Designing an antibody Fv against chorismate mutase

The target is chorismate mutase from Streptosporangiales: MSNHSASASPAPRDASTNEEIRRLRGRIDQMDDELAELLERRALVAARVQRLKPVGYFAGRDMRRERELVERMAERAPRLGPERLAAIMGEVISAGLAAAEEEAAHTA

The starting heavy (HC) and light (LC) chains, each numbered sequentially: VH: EVQLVESGGGLVQPGGSLRLSCAASGFTLDKYAIHWVRQAPGKGLEWVANIKAGDGDTSYADSVKGRFTISADTSKNTAYLQMNSLRAEDTAVYYCARDGRKGSKDPEDLGHYWGQGTLVTVSS VL: DIQMTQSPSSLSASVGDRVTITCRASQSILSLLAWYQQKPGKAPKLLIYSASTLQSGVPSRFSGSRSGTDFTLTISSLQPEDFATYYCQQSYIRPATFGQGTKVEIK

Folding the sequences together gives this model.
């Protein structure tokens, strides 16, 4: 679509705001790519720890330890805070466990 | 060849104390988690406590936290459950179990073994 | 704590019958569920772990399956040695918790 006449005074909010939104969304897209890469690396490290330190059939997630983890993370991410981080990390841990279980089933 | 033998059960009054032993043979205790699971007469199973003998890491069910202490003596290849402030609801057969080590390359580590149980009766 | 609800509490069956026992988790536990068999006066014996994987030495007439938070133990053709009480157990979140048991009796 045609550009606003950028050589003229910027339109009040519409054109300049839309360009800023597109730029900020591009920065978020880059952050999402980095997040995906970090999640993949985390899943690989967690799987390797599990292979090196086999767990028992009574084992399970330690919710006290996960709360401690989330409290430390909240210090670095105060905008999200501990409740939202707990929900996010619960899903990250659950997805990692599910992926590891699927991987073990294929090698069995 | 793997065996777990519980001992130390008996009749005890409410408020009393008792120490259970779980003597292991056919494997070395320090590689494994040892669990205590109890079963009240005519009832189902309840997990009580565990210890990872090698690092001493322990955990407890809320129903026994503060009253029971699990420990291990690797030189005697034996785990213990010290039970204090006993209540009638602690009456049960107490089993010890060696948890398996999923993913181990050693076939002996994959086994999941239980002892025969020892009866604890808490009654006035 | 995650609660595990078994049904039925008991059932009567004849040798050769197909027996189905169910276990429902109070929340998602992935496939991290085990089945145990217990005969009177004996310790429990692990039959199945990870919902559907048979423990070594367990007869192939035993099978396990999962649908969401519902888990099923099936004995395809009941044998005399299968009359026992069966328990499910989750290993997703500590503490490990068991279902209340299902007693399988001779008709």
């Amino acid at each position: 679509m045609s550009n606003h006449s950028a050589s003229a005074s910027p339109a009040p909010r519409d054109a300049s705001t839309n360009e800023e939104i597109r730029r900020l969304r591009g920065r978020i897209d880059q952050m999402d790519d980095e997040l995906a890469e970090l999640l993949e690396r985390r899943a690989l490290v967690a799987a390797r720890v599990q292979r090196l330190k086999p767990v028992g059939y009574f084992a399970g997630r330690d919710m006290r330890r996960e709360r401690e983890l989330v409290e430390r993370m909240a210090e670095r991410a105060p905008r999200l805070g501990p409740e939202r981080l707990a929900a996010i990390m619960g899903e990250v841990i659950s997805a990692g466990l599910a992926a590891a279980e699927e991987e073990a089933a294929h090698t069995a | 060849e793997v065996q777990l033998v519980e001992s130390g059960g008996g009749l005890v009054q409410p408020g009393g104390s008792l120490r259970l032993s779980c003597a292991a043979s056919g494997f070395t205790l320090d590689k494994y988690a040892i669990h205590w699971v109890r079963q009240a007469p005519g009832k189902g199973l309840e997990w009580v406590a565990n210890i990872k003998a090698g690092d001493g890491d322990t955990s407890y069910a809320d129903s026994v936290k503060g009253r029971f202490t699990i420990s291990a003596d690797t030189s005697k290849n034996t785990a213990y459950l010290q039970m204090n402030s006993l209540r009638a609801e602690d009456t049960a057969v107490y089993y010890c179990a060696r948890d398996g080590r999923k993913g181990s390359k050693d076939p002996e580590d994959l086994g999941h073994y239980w002892g025969q149980g020892t009866l604890v009766t808490v009654s006035s | 704590d995650i609660q595990m609800t078994q049904s039925p509490s008991s059932l009567s069956a004849s040798v050769g019958d197909r027996v189905t026992i169910t276990c429902r988790a109070s929340q998602s536990i992935l496939s991290l569920l085990a089945w145990y068999q217990q005969k009177p006066g004996k310790a429990p014996k692990l039959l199945i772990y990870s919902a559907s994987t048979l423990q070594s030495g367990v007869p192939s007439r035993f099978s396990g399956s999962r649908s969401g938070t519902d888990f099923t133990l099936t004995i395809s053709s009941l044998q005399p040695e299968d009359f026992a009480t069966y328990y499910c157990q989750q290993s997703y979140i500590r503490p490990a918790t068991f279902g209340q048991g299902t007693k399988v009796e001779i008709k």

All structures and binding effects described here are computed predictions, not measurements.

Problem: How does HC H35F/LC Y92D compare with the starting design?

Solution: It scores far below, with no reliable pose. HC H35 in CDR-H1 rests against target F58, while LC Y92 in CDR-L3 hydrogen-bonds to target R61 and S94 and touches L97. Aspartate probably cannot replace that ring, though either swap could be responsible.

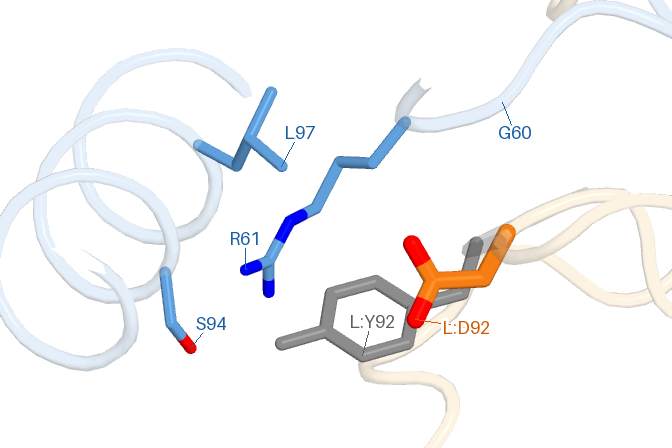
LC Y92D on the earlier pose near target R61, S94 and L97, with the old side chain gray, the new orange and the target blue. Throughout, dashed lines are the polar contacts of just the one model drawn; the text counts only contacts that most of the models share.

Problem: What does LC L30I/Y92P/R94Y do?

Solution: It is predicted to destabilize the complex severely, and no dependable pose emerges. LC L30 in CDR-L1 normally meets target L97 and A98. LC Y92 and R94 both bond backbone to backbone with target R61, a pairing that proline, lacking an amide hydrogen, may disrupt.

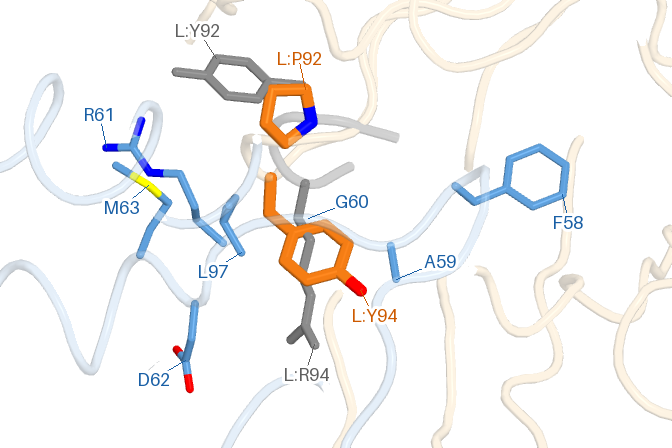
LC Y92P/R94Y near target G60, R61 and D62.

Problem: How does HC G100R/HC S104R/LC S50T fare?

Solution: Predicted affinity falls sharply. The CDR-H3 arginines reach target Y57 and the R51 backbone, but HC K102 and L110 lose their bonds to target V55 and Y57, suggesting that added bulk displaces the loop. In CDR-L2, LC T50 loses serine's hydrogen bond to target E101.

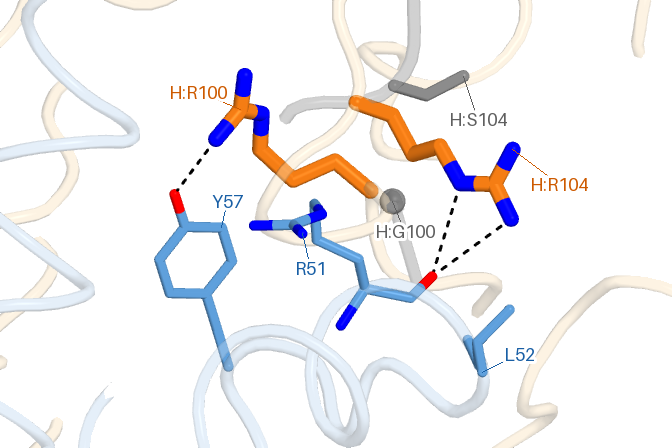
HC G100R/S104R near target R51 and Y57, with the old binder laid onto the new pose.

Problem: What follows from LC S91K/A96P in CDR-L3?

Solution: The variant is far inferior by the score and cannot be placed with confidence. LC S91 skirts target Y57 through G60, and LC A96 touches target F58. A long lysine or rigid proline may not fit there.

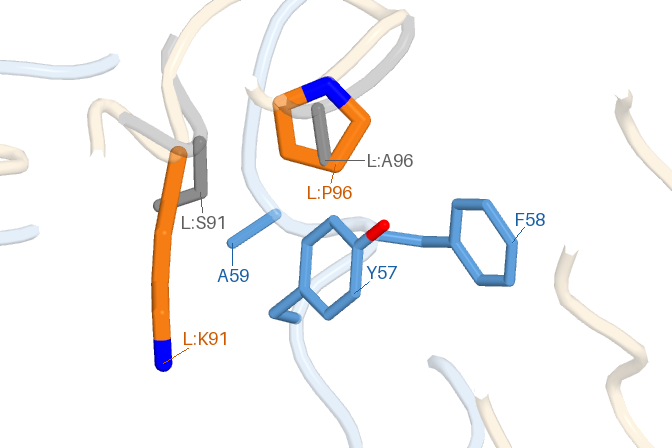
LC S91K/A96P near target Y57, F58 and A59.

Problem: How does HC K102V/LC Q89I/LC R94E compare?

Solution: It scores far below the incumbent, and its pose is uncertain. Isoleucine cannot make LC Q89's hydrogen bond to the target Y57 backbone, and glutamate cannot keep LC R94's salt bridge with target D62. HC K102, beside target V55 and Y57, also changes, so the cause is unresolved.

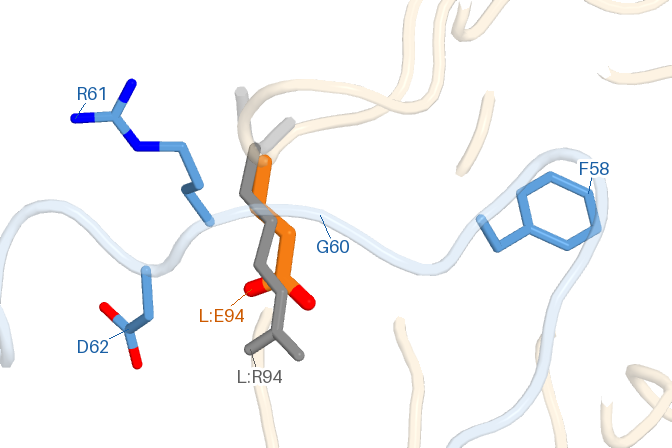
LC R94E near target G60, R61 and D62.

Problem: What does HC G103K/HC H112M/LC R94E do?

Solution: Predicted affinity rises, and this variant becomes the incumbent. In CDR-H3, HC K103 reaches target R51 where glycine had no steady contact, and flexible HC M112 keeps histidine's packing on target Y57 and F58. LC E94 retains the backbone bond to target R61 but puts like charge beside D62. The salt bridge thus appears dispensable, though no single swap can take the credit.

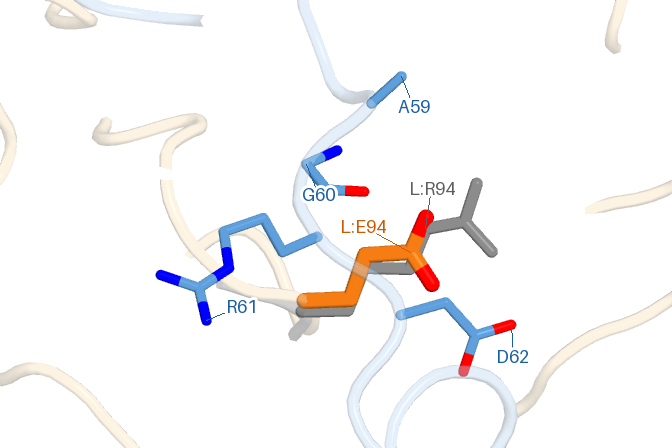
LC R94E beside target A59 through D62.

Problem: Where does HC K52I/HC K102M/LC L32R stand?

Solution: It is inferior by the score. HC I52 in CDR-H2 still touches target P54, and HC M102 keeps the bond to target V55 but loses contact with G56. LC R32 trades packing on target E101 for a salt bridge. These modest changes do not clearly explain the decline.

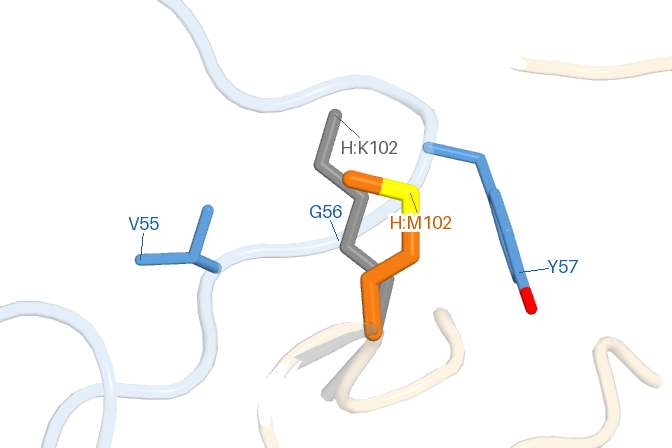
HC K102M near target V55, G56 and Y57.

Problem: What is the effect of LC L32A/Y49Q/I93A?

Solution: Predicted affinity falls steeply. LC A32 no longer reaches target E101, and LC A93 keeps target M63 but loses R61. In the framework, LC Q49 still meets target Y57, without an aromatic ring. Smaller side chains probably leave too little surface buried.

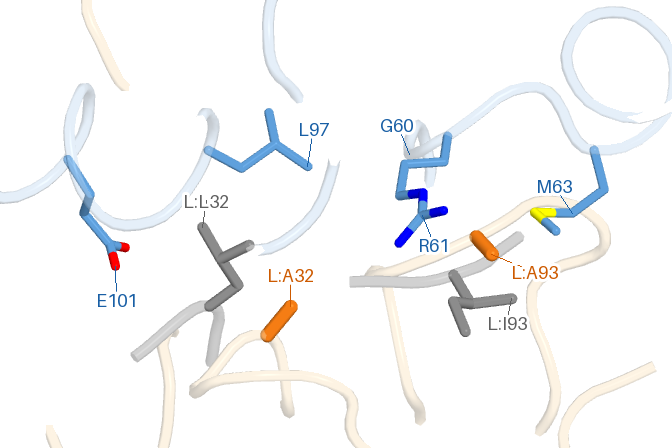
LC I93A/L32A near target R61, M63 and E101.

Problem: How does HC Y32A/HC K103R/LC S91T fare?

Solution: It scores far below the incumbent and has no trustworthy pose. HC Y32 only grazes target P54, HC K103 lies against target R51, and LC S91 meets target F58. Threonine's extra methyl might crowd that ring, but the contacts do not settle the cause.

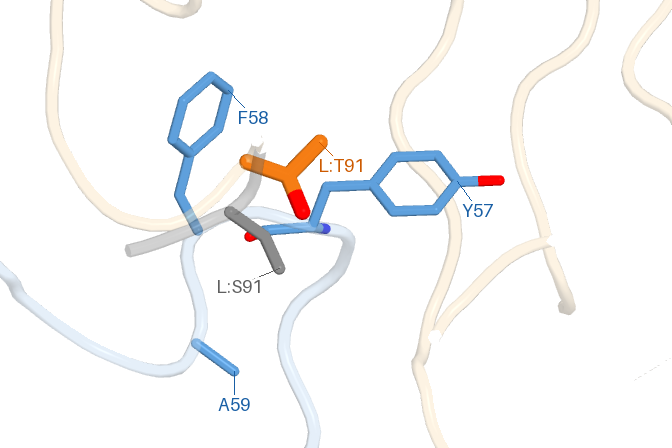
LC S91T near target Y57, F58 and A59.

Problem: What happens with HC Y32A/D99V/R101K?

Solution: The swaps are predicted to destabilize the complex greatly. HC A32 makes no steady contact. In CDR-H3, HC V99 packs against the target loop but loses aspartate's hydrogen bonds to the Y57 and F58 backbone, and HC K101 loses arginine's bond to the target L52 backbone. Greasy contact seems a poor substitute for these polar links.

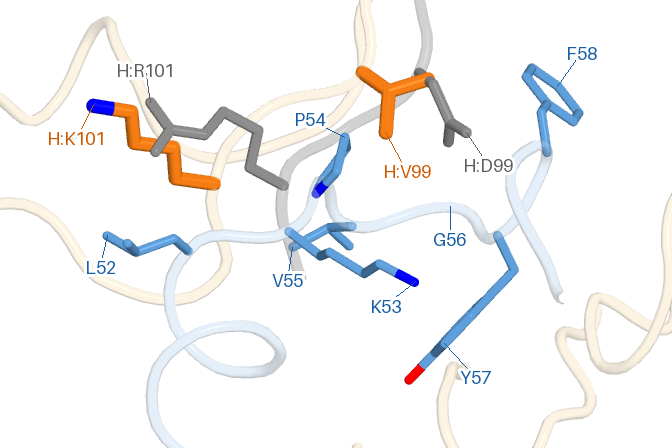
HC D99V/R101K along target L52 through F58.

Problem: How does LC S31H/E94Y compare?

Solution: It is far inferior by the score. LC H31 gains contact with target E101, while LC Y94 keeps the backbone bond to target R61 but shifts its packing from G60 and R61 to A59. LC L30 leaves target L97 and A98, suggesting that the larger rings unseat the light chain.

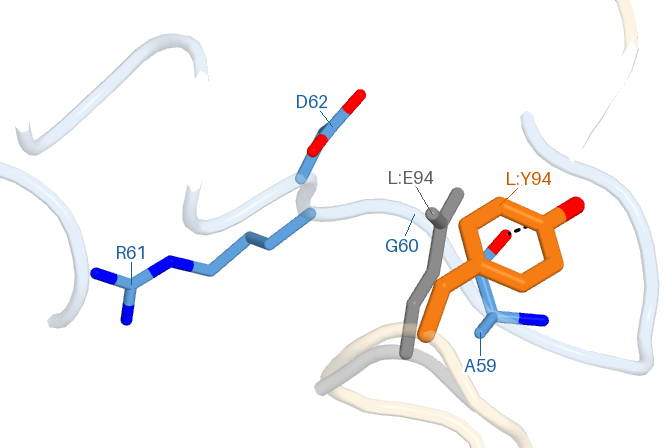
LC E94Y near target A59, G60 and R61.

Problem: What does HC R101Y/LC A96V do?

Solution: Predicted affinity falls a long way. HC Y101 still touches target P54 but lacks arginine's bond to the target L52 backbone. LC V96 stays against target F58, yet LC Q89 loses its bond to target Y57, perhaps through crowding.

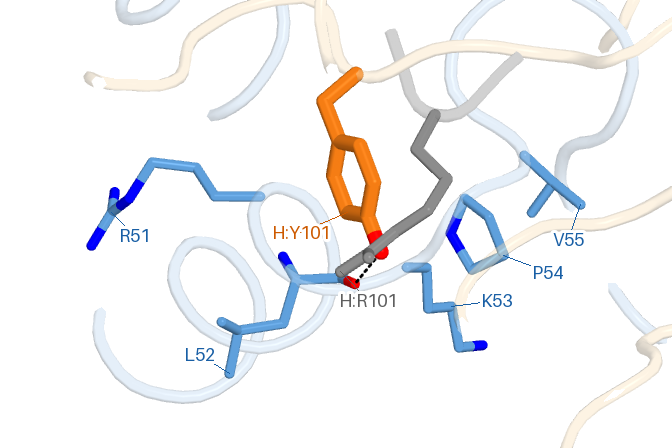
HC R101Y near target L52 and P54.

Problem: Where does HC D99G/M112H stand?

Solution: It scores far below the incumbent, without a credible pose. Histidine at HC 112 packed on target Y57 and F58 in the starting design. The likelier cause is therefore glycine, which removes the carboxylate holding the backbone of those residues.

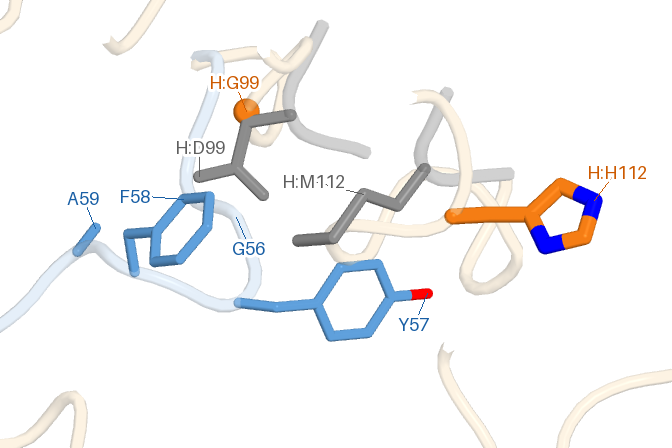
HC D99G/M112H on the earlier pose, near target Y57 and F58.

Problem: How does HC K102V/LC S91N/LC E94R fare?

Solution: It is inferior by the score. LC R94 restores the salt bridge to target D62, and LC N91 bonds to the target G56 and Y57 backbone. However, HC 102 and HC L110 lose their backbone bonds to target V55 and Y57, which may outweigh those gains.

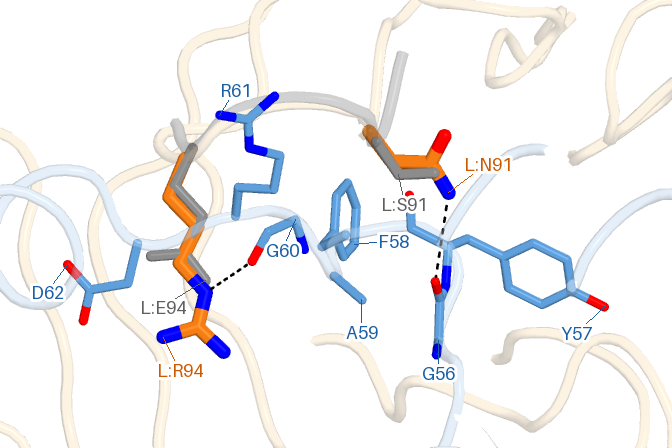
LC E94R/S91N near target G56, Y57 and D62.

Problem: What follows from LC Y49W/E94D?

Solution: The pair is predicted to stabilize the complex and becomes the incumbent. LC W49 keeps target Y57 and extends onto helical A104 and A105 and nearby A108, a nonpolar patch suited to a broad ring. The shorter LC D94 bonds to the target G60 backbone and no longer sits close to D62. HC A33 gains a backbone bond to target P54, while HC K102 loses its bond to target V55. Either swap may contribute.

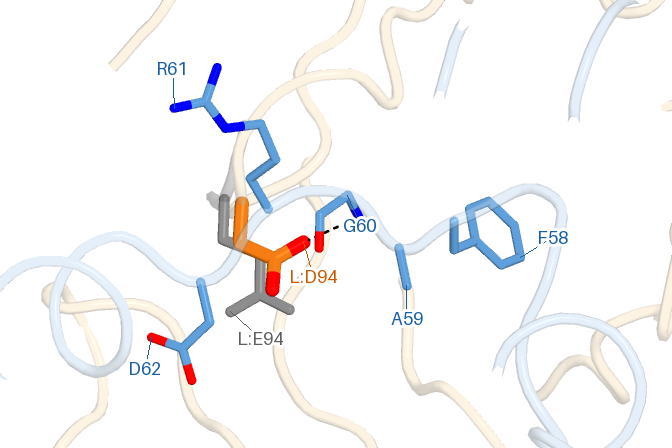
LC E94D near target G60, R61 and D62.

Problem: What does HC D99R/LC Y92R do?

Solution: Predicted affinity falls sharply, and no reliable pose remains. HC D99 bonds to the target backbone from G56 through F58, and arginine, a long hydrogen-bond donor, is unlikely to replace this short acceptor. The variant also removes the LC Y92 ring from target R61, S94 and L97.

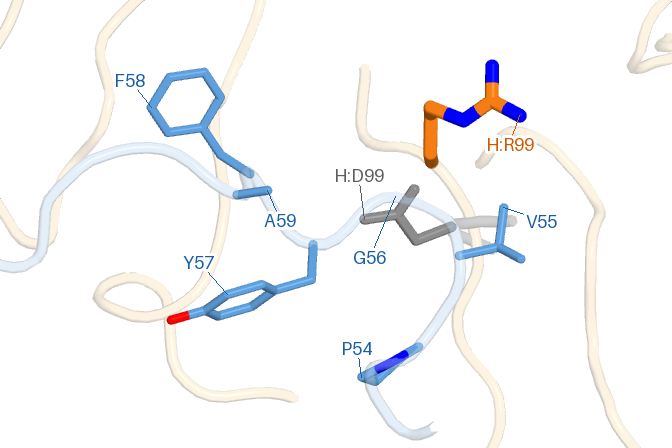
HC D99R near target G56, Y57 and F58.

The best design overall carries HC G103K/HC H112M/LC Y49W/LC R94D, scores above the start and has a confidently modelled interface: VH: EVQLVESGGGLVQPGGSLRLSCAASGFTLDKYAIHWVRQAPGKGLEWVANIKAGDGDTSYADSVKGRFTISADTSKNTAYLQMNSLRAEDTAVYYCARDGRKKSKDPEDLGMYWGQGTLVTVSS VL: DIQMTQSPSSLSASVGDRVTITCRASQSILSLLAWYQQKPGKAPKLLIWSASTLQSGVPSRFSGSRSGTDFTLTISSLQPEDFATYYCQQSYIDPATFGQGTKVEIK

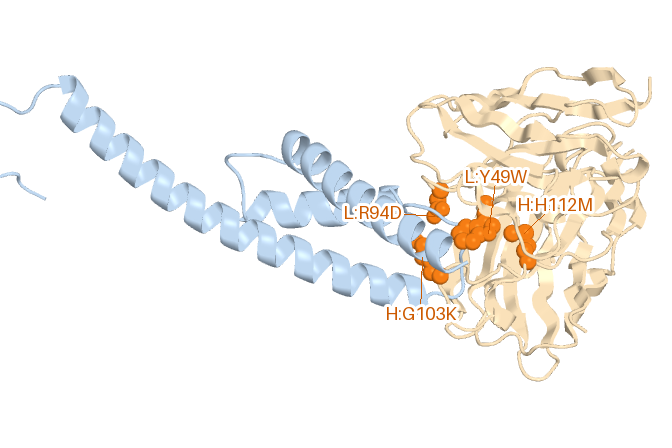
The final complex, with the target pale blue, the binder pale orange and side chains that differ from the start as orange spheres.

The predictions favor a binder that grips the backbone of the target loop from P54 to R61 and encloses its Y57 and F58 rings. The polar grip comes from a short acid at HC 99, arginine at HC 101, glutamine at LC 89 and the backbones of LC 92 and 94. HC H35, V37, M112 and W114 surround target F58, with small residues favored at HC 100, LC 91 and LC 96 beside the loop.

Around this core, the predictions favor a broad aromatic at LC 49, tyrosine at LC 92, aspartate at LC 94, lysine at HC 103 reaching target Q50 and R51, and serine at LC 50 for target E101. They argue against crowding the loop, trimming the hydrophobic side chains at LC 32 and 93, or giving up backbone hydrogen bonds for new contacts. Every variant combines swaps, so these preferences remain inferences about individual positions.